Designing a nanobody against immunity protein Imm1

The target was immunity protein Imm1 from Bacillota: MFINDLNCCHEYSDYEEYEQQIRQILYAGQDNEIHLYHEESTDDPCTLSILVKGRQAVVNYFSEDNEEIFASIGDLGREDDFRWQIGGNDYSVAGYQILSIEKALQCASAFFHTQEKPSCIEWEEL

The starting nanobody, numbered sequentially along its chain, was: QVQLVESGGGLVQAGGSLRLSCAASGSNFGLGIYGWYRQAPGKERELVAAILASSSLTYYADSVKGRFTISRDNAKNTVYLQMNSLKPEDTAVYYCAARTALSREPYWGQGTQVTVSS

Modelled complex:
């Protein structure tokens, strides 16, 4: 499993090392953009992407070759919208898409084991 | 374009029940979040209930929790609001709204009047 964030890209084959690194990134209190994928040999592997803003996250799942794209669903009652600036990019974020960093960690953990769209949250197809 | 048509409003006695329907038509219909909003005279429009189009995930405002139930019939492309134990303060125009990840601005229905007499 590759972890590619705004700082570096490393491969982790051990789950405990992977989980520890993701936890460190999510709890660092720094804004970040994280891409998680298993296969470096394909141009567009199945990817879990995490935007981090403070203690909040938005998670996207990309199927192989970007054939299907999903956005996280958090609290449907959260109607506000945000503009997040992360790594020099602007992101439009709906309040209902936002997860806790704890939930984002659960998504990253599930993705390591299954290499599929995490089932621990609800998703909206894009 | 998504088009939304509400029905099922009317006059009901306090403690009564009504079922609102929102028939939706157009593209991207299986993707998004459907909500029921209400607006009483002189008040802001408020979210009452929401349902994710692809699952059973729901939201309810505290003022209606346990009395109202949102549901969806995928075969009919229709969202429902079952309103039980109605109170005079539930009197409002009820609007169906839909949004998708591609369009953050909601599509609104025309509204249906609900009046609860004491």
């Amino acid at each position: 499993m590759f972890i590619n964030d705004l700082n570096c890209c490393h491969e982790y084959s051990d789950y405990e090392e992977y989980e520890q690194q993701i936890r460190q990134i999510l709890y660092a209190g720094q804004d970040n953009e994280i891409h998680l994928y298993h296969e470096e040999s394909t141009d567009d592997p199945c990817t879990l992407s995490i935007l981090v803003k403070g203690r909040q996250a938005v998670v996207n799942y990309f199927s192989e070759d970007n054939e299907e794209i999903f956005a996280s669903i958090g609290d449907l009652g959260r109607e506000d919208d945000f503009r997040w600036q992360i790594g020099g990019n602007d992101y439009s974020v709906a309040g209902y898409q936002i997860l806790s960093i704890e939930k984002a960690l659960q998504c990253a953990s599930a993705f390591f084991h299954t290499q599929e769209k995490p089932s621990c949250i609800e998703w909206e197809e894009l | 374009q998504v088009q939304l048509v509400e029905s099922g409003g009317g006059l009901v006695q306090a403690g009564g029940s009504l079922r609102l329907s929102c028939a939706a038509s157009g593209s991207n219909f299986g993707l998004g979040i459907y909500g029921w909003y209400r607006q009483a005279p002189g008040k802001e429009r408020e979210l009452v209930a929401a349902i994710l189009a692809s699952s059973s995930l729901t939201y309810y405002a505290d003022s209606v929790k346990g009395r109202f139930t949102i549901s969806r019939d995928n075969a009919k492309n229709t969202v429902y609001l079952q309103m039980n134990s109605l109170k005079p303060e539930d009197t409002a125009v009820y609007y169906c709204a839909a949004r998708t990840a591609l369009s953050r601005e909601p599509y609104w229905g025309q509204g249906t009047q609900v009046t609860v007499s004491s």

All structures and binding outcomes here were computed by a prediction model, and none was measured experimentally.

The first design carried I33V+T100S. In the binder, Ile33 of CDR1 rested against the target's Leu76 and Tyr96, while Thr100 of CDR3 grazed target Tyr96 and Glu124. Predicted engagement of the target intensified, and both edits were carried forward. The smaller side chains kept the same partners, but binder Ala101 gained a backbone hydrogen bond to target Tyr96 and contact with Gln97, and binder Ala50 reached target Leu76. Hydrogen bonds from binder Tyr37 and Ser55 were lost. Trimming may have let CDR3 settle closer, though neither edit could be credited alone.

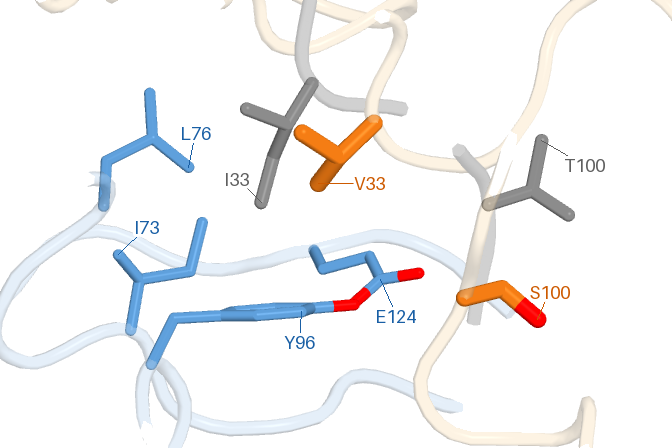
I33V+T100S, with old side chains in gray, new ones in orange, and target Ile73, Leu76, Tyr96 and Glu124 in blue. Only one of the repeated predictions is pictured each time, with dashes for its possible hydrogen bonds; the description keeps to bonds found in a majority of the models.

In V33I+L102V, the binder residues replaced were Val33, against target Leu76 and Tyr96, and CDR3's Leu102, against target Leu126. For this variant, we'd expect weaker binding than for the best design so far. Ile33 kept the same partners, but Val102 made no lasting contact, perhaps for lack of reach. Binder Arg99 also lost a hydrogen bond to the backbone of target Glu79, and gains elsewhere, including a salt bridge from binder Arg104 to target Asp81, apparently did not compensate.

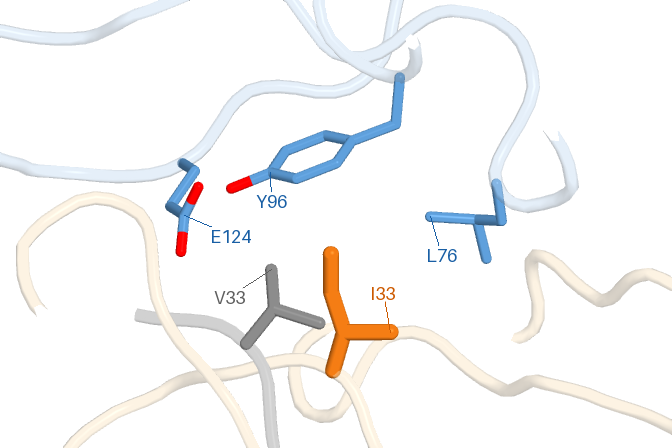
V33I beside target Leu76, Tyr96 and Glu124.

Next came L57R+A101P. Binder Leu57 in CDR2 lay against target Ile73, Leu76 and Glu122, and binder Ala101 hydrogen-bonded through its backbone to target Tyr96 and Glu124. The predicted binding verdict was strongly unfavorable. The nanobody could not be placed reliably, leaving no new contacts to inspect. Proline lacks an amide hydrogen and arginine brings charge to a partly hydrophobic patch, so either might have contributed.

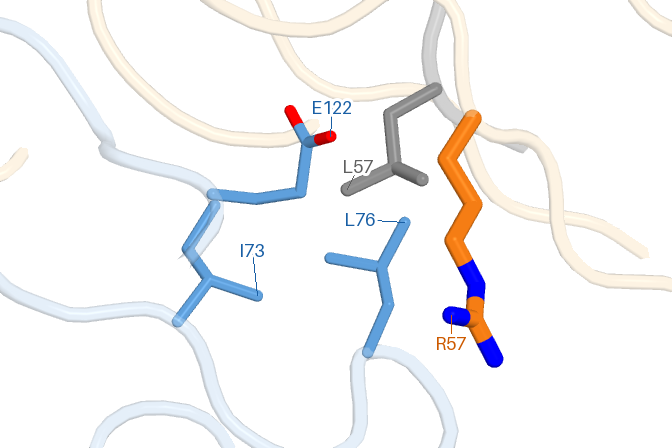
L57R laid onto the earlier design's pose, with target Ile73, Leu76 and Glu122.

L31N+V33S+A50V+L102K reached all three binder loops. Leu31 had touched target Glu125, Val33 and Ala50 had shared target Leu76, and Leu102 had met target Leu126. Modelled engagement waned sharply, and no dependable docking emerged. Making three hydrophobic side chains polar plausibly removed useful packing, although crowding at position 50 was also possible.

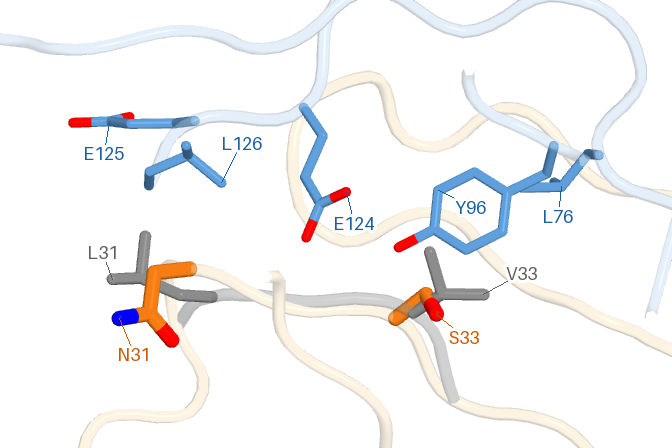
L31N+V33S superposed on the earlier pose, near target Leu76, Tyr96, Glu124, Glu125 and Leu126.

Another design combined L52G+R99Y+S100G+A101E. Binder Leu52 contacted target Ile73 and Glu124, and binder Arg99 paired with target Asp81 while also meeting Glu79 and Tyr96. The binder's Ser100 and Ala101 sat by target Tyr96 and Glu124. We'd expect far weaker binding here than for the best design so far. The binding geometry was uncertain, but losing a positive charge and adding a negative one probably suited this acidic surface poorly, and the glycines may have loosened the loops.

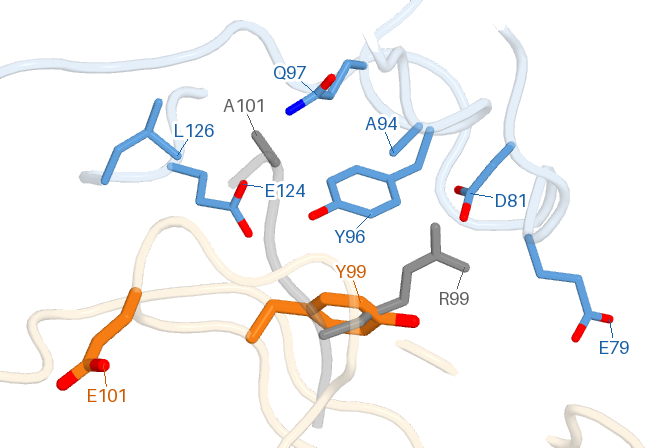
R99Y+A101E among target Glu79, Asp81, Ala94, Tyr96, Gln97, Glu124 and Leu126.

G32V+L52V+R99N+R104N again changed binder Leu52 and Arg99, along with Gly32, which brushed target Glu124, and Arg104, which lay near the like charge of target Arg83. The computed verdict on binding was heavily unfavorable, with no convincing placement. Any relief of repulsion at position 104 may have been outweighed by losing the Arg99 salt bridge or shortening Leu52.

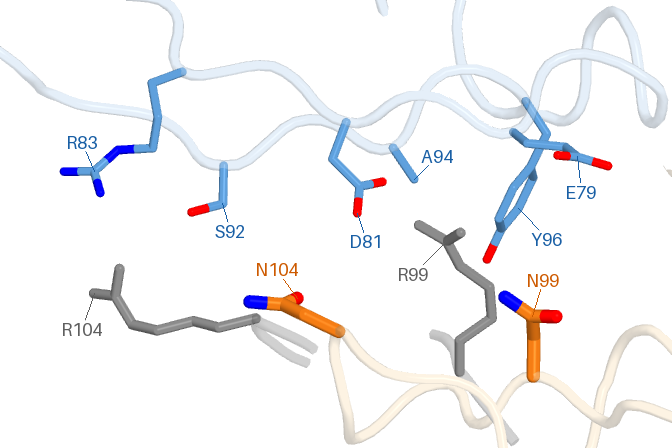
R99N+R104N with target Glu79, Asp81, Arg83, Ser92, Ala94 and Tyr96.

The single edit S56N altered a CDR2 serine that had no regular partner on the target. Predicted engagement waned. The asparagine found no partner either, and binder Ala101 lost its contact with target Gln97. The local contacts did not explain why.

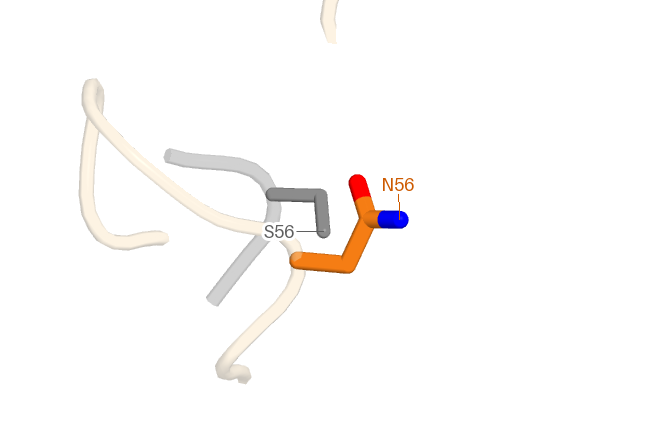
S56N, with no target residue near enough to draw.

S54K+S100H replaced two binder serines, Ser54 skimming target Trp123 and Ser100 skimming target Tyr96 and Glu124. Binding was expected to be weaker than for the best design so far. Yet Lys54 formed a salt bridge with target Glu125, and His100 lay against target Glu124 and Leu126 while hydrogen-bonding to the Glu125 backbone. Binder Ala50 did come away from target Leu76, so the added bulk may have compromised the fit elsewhere.

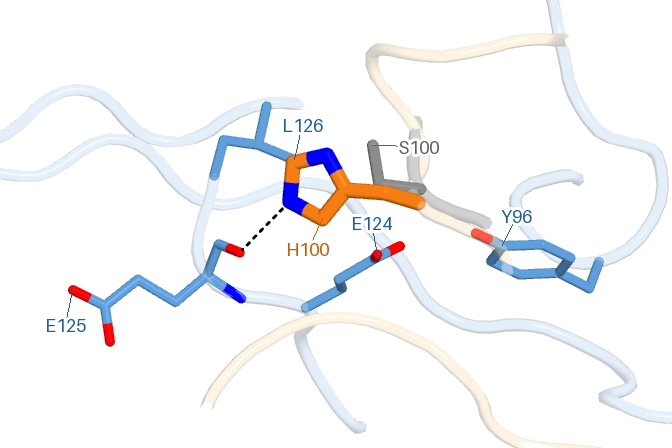
S100H beside target Tyr96, Glu124, Glu125 and Leu126.

V33I+S100A revisited binder Val33, on target Leu76 and Tyr96, and the lightly engaged Ser100. The predicted verdict was very unfavorable, and the complex had no trustworthy arrangement. This sequence differed from the starting one only in having alanine for threonine at position 100, which hinted that a hydroxyl there helped support the loop, at least alongside Ile33.

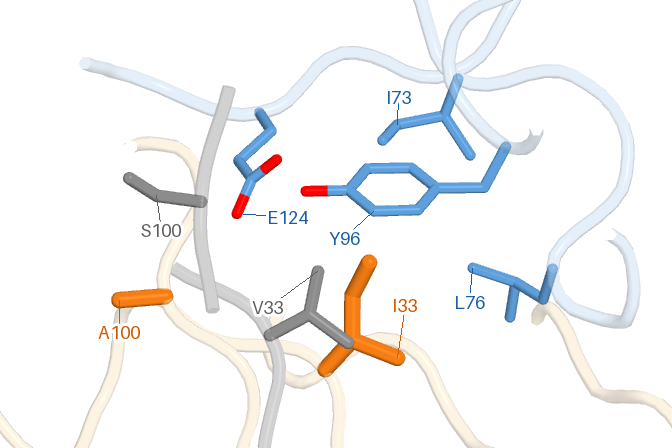
V33I+S100A with target Ile73, Leu76, Tyr96 and Glu124.

G32K+V33L+L52I+R99Y changed binder Gly32 and Leu52 near target Glu124, Val33 on target Leu76, and Arg99, the partner of target Asp81. Computed engagement fell steeply, leaving the nanobody's position unresolved. Loss of the arginine was again a candidate, though altered branching at positions 33 and 52 or a lysine replacing glycine could also have spoiled the fit.

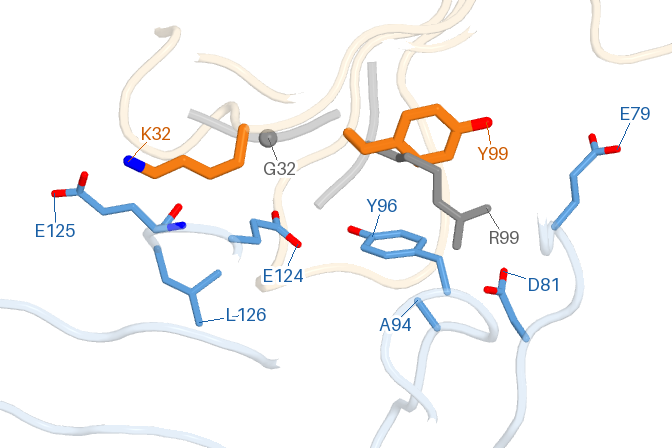
R99Y+G32K laid onto the earlier pose, with target Glu79, Asp81, Ala94, Tyr96, Glu124, Glu125 and Leu126.

L31I+A101S involved binder Leu31, against target Glu125, and binder Ala101, which touched target Gln97 besides making its backbone hydrogen bonds. We'd expect much weaker binding than for the best design so far. No reliable complex was available to explain so large an effect from such conservative edits. One or both sites may have been sensitive to side-chain shape or polarity.

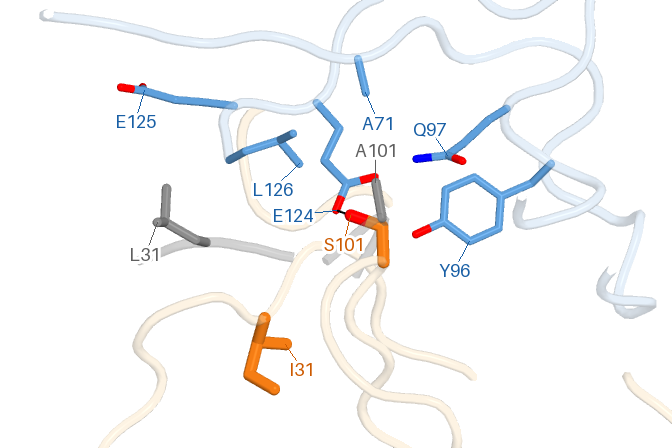
L31I+A101S near target Ala71, Tyr96, Gln97, Glu124, Glu125 and Leu126.

In S55G+S56N+L57S+R104L, the two binder serines had no persistent contacts, Leu57 lay on target Ile73, Leu76 and Glu122, and Arg104 remained near target Arg83. The predicted binding verdict was favorable, and all four edits were kept. Leu104 settled against target Asp81, Ser92, Val93 and Ala94. Ser57 still touched target Leu76, though binder Ala50 no longer did, and Gly55 and Asn56 stayed free. Exchanging charge repulsion for packing seemed the likeliest benefit, but it was not tested alone. Notably, S56N had been unhelpful by itself.

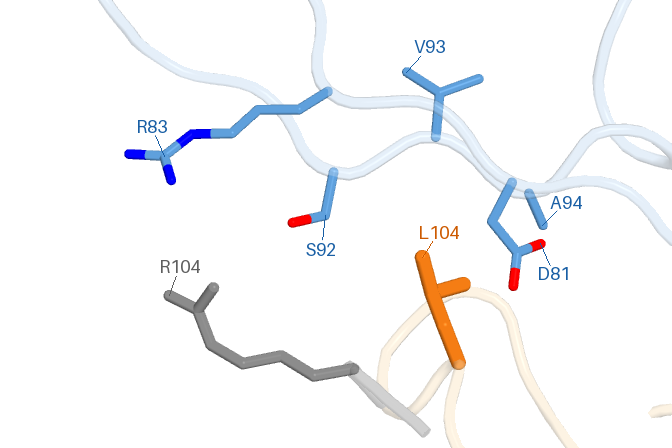
R104L with target Asp81, Arg83, Ser92, Val93 and Ala94.

On that new background came A53V+S100V+A101P+L104R. Binder Ala53 had no steady partner, Ser100 and Ala101 adjoined target Tyr96 and Glu124, and Leu104 covered the target strand from Ser92 to Ala94. Modelled engagement weakened. Both valines lacked stable contacts, Arg104 only grazed target Asp81, and Pro101 leaned on target Glu124 and Leu126 without alanine's backbone hydrogen bonds. Binder Leu102 also left target Leu126. These CDR3 losses probably outweighed new backbone hydrogen bonds from binder Gly32 and Asn56.

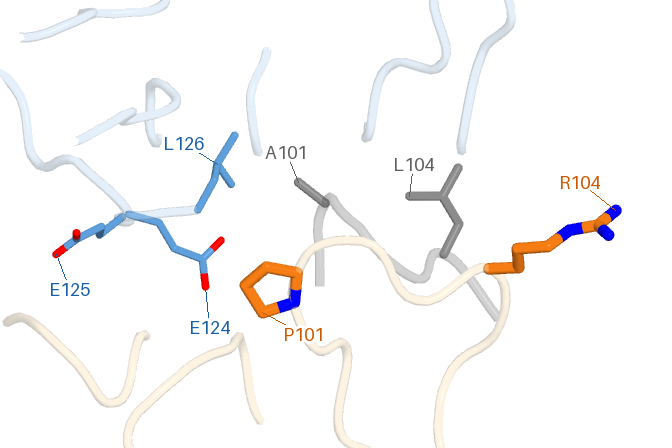
A101P+L104R, with the old binder laid onto the new pose beside target Glu124, Glu125 and Leu126.

A53M changed only that unengaged CDR2 alanine. For this variant, we'd expect stronger binding than for the best design so far, and the edit was retained. Met53 itself made no lasting target contact, but its neighbors gained some: Leu52 met target Glu122, Ser54 hydrogen-bonded to the backbone of target Trp123, and the Asn56 backbone bonded to target Glu122. The methionine presumably acted indirectly, by favoring a better-fitting loop conformation.

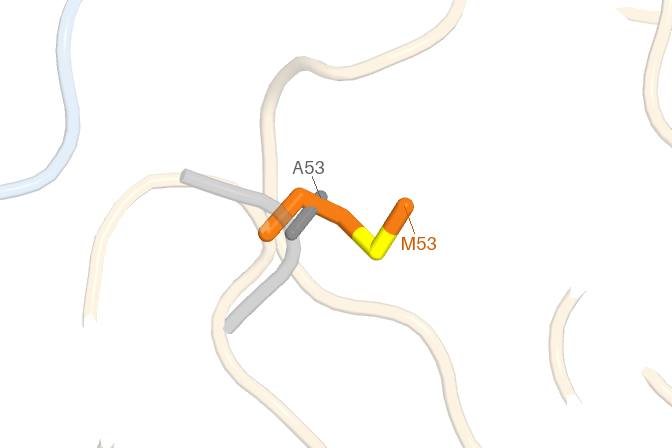
A53M, with no target residue within drawing distance.

G32L+S54D+G55A+S57G followed. Binder Gly32 and Gly55 brushed target Glu124 and Glu122 respectively, Ser54 bonded to target Trp123, and Ser57 touched target Leu76 and hydrogen-bonded to Glu122. The computed binding verdict was strongly unfavorable. The nanobody shifted, leaving Leu32 and Asp54 without steady partners and Ala55 and Gly57 with only glancing ones, while binder Leu52 and Leu104 lost some packing. Removing the serine hydroxyls and placing aspartate near the target's glutamates could both have dislodged CDR2.

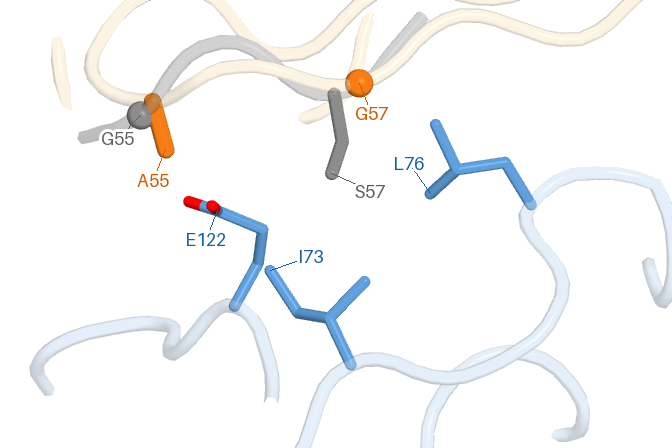
S57G+G55A near target Ile73, Leu76 and Glu122.

The best design overall carried I33V+A53M+S55G+S56N+L57S+T100S+R104L. It was predicted to bind far better than the start, although confidence in its interface was only moderate. Its sequence was: QVQLVESGGGLVQAGGSLRLSCAASGSNFGLGVYGWYRQAPGKERELVAAILMSGNSTYYADSVKGRFTISRDNAKNTVYLQMNSLKPEDTAVYYCAARSALSLEPYWGQGTQVTVSS

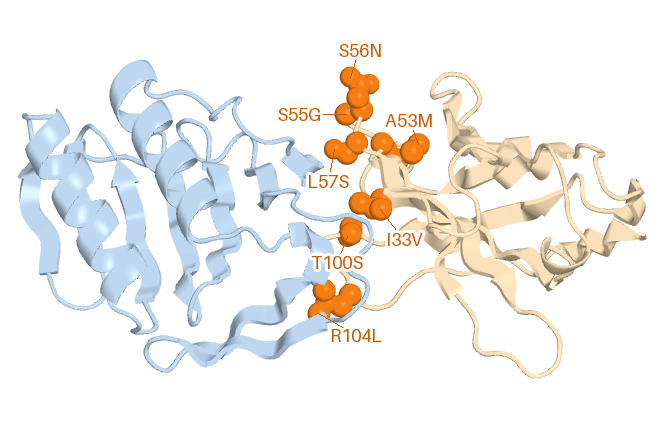
The final complex, with the target pale blue, the binder pale orange, and side chains that differ from the start as orange spheres.

Taken together, the predictions favored a binder that covered the target's Ile73, Leu76 and Tyr96 with well-fitted, largely nonpolar side chains, supplied by Val33, Leu52 and Tyr59, with Arg99 also lying on target Tyr96. Framework Tyr37 and Leu47 met target Glu79. In CDR3 they favored a small serine at 100, alanine at 101 with its backbone available to target Tyr96 and Glu124, and leucines at 102 and 104 to reach target Leu126 and the Ser92 to Ala94 strand. In CDR2 they favored small polar residues at 54, 56 and 57 hydrogen-bonding to target Glu122 and Trp123, apparently helped by methionine at 53.

The changes to avoid, mostly inferred from combined edits, were replacing binder Arg99 or Ala101, adding acidic residues near the target's glutamates, shortening Leu52 or Leu102, and restoring arginine at 104. Extra contacts did not by themselves improve predicted binding, and were best judged alongside what the rest of the interface lost.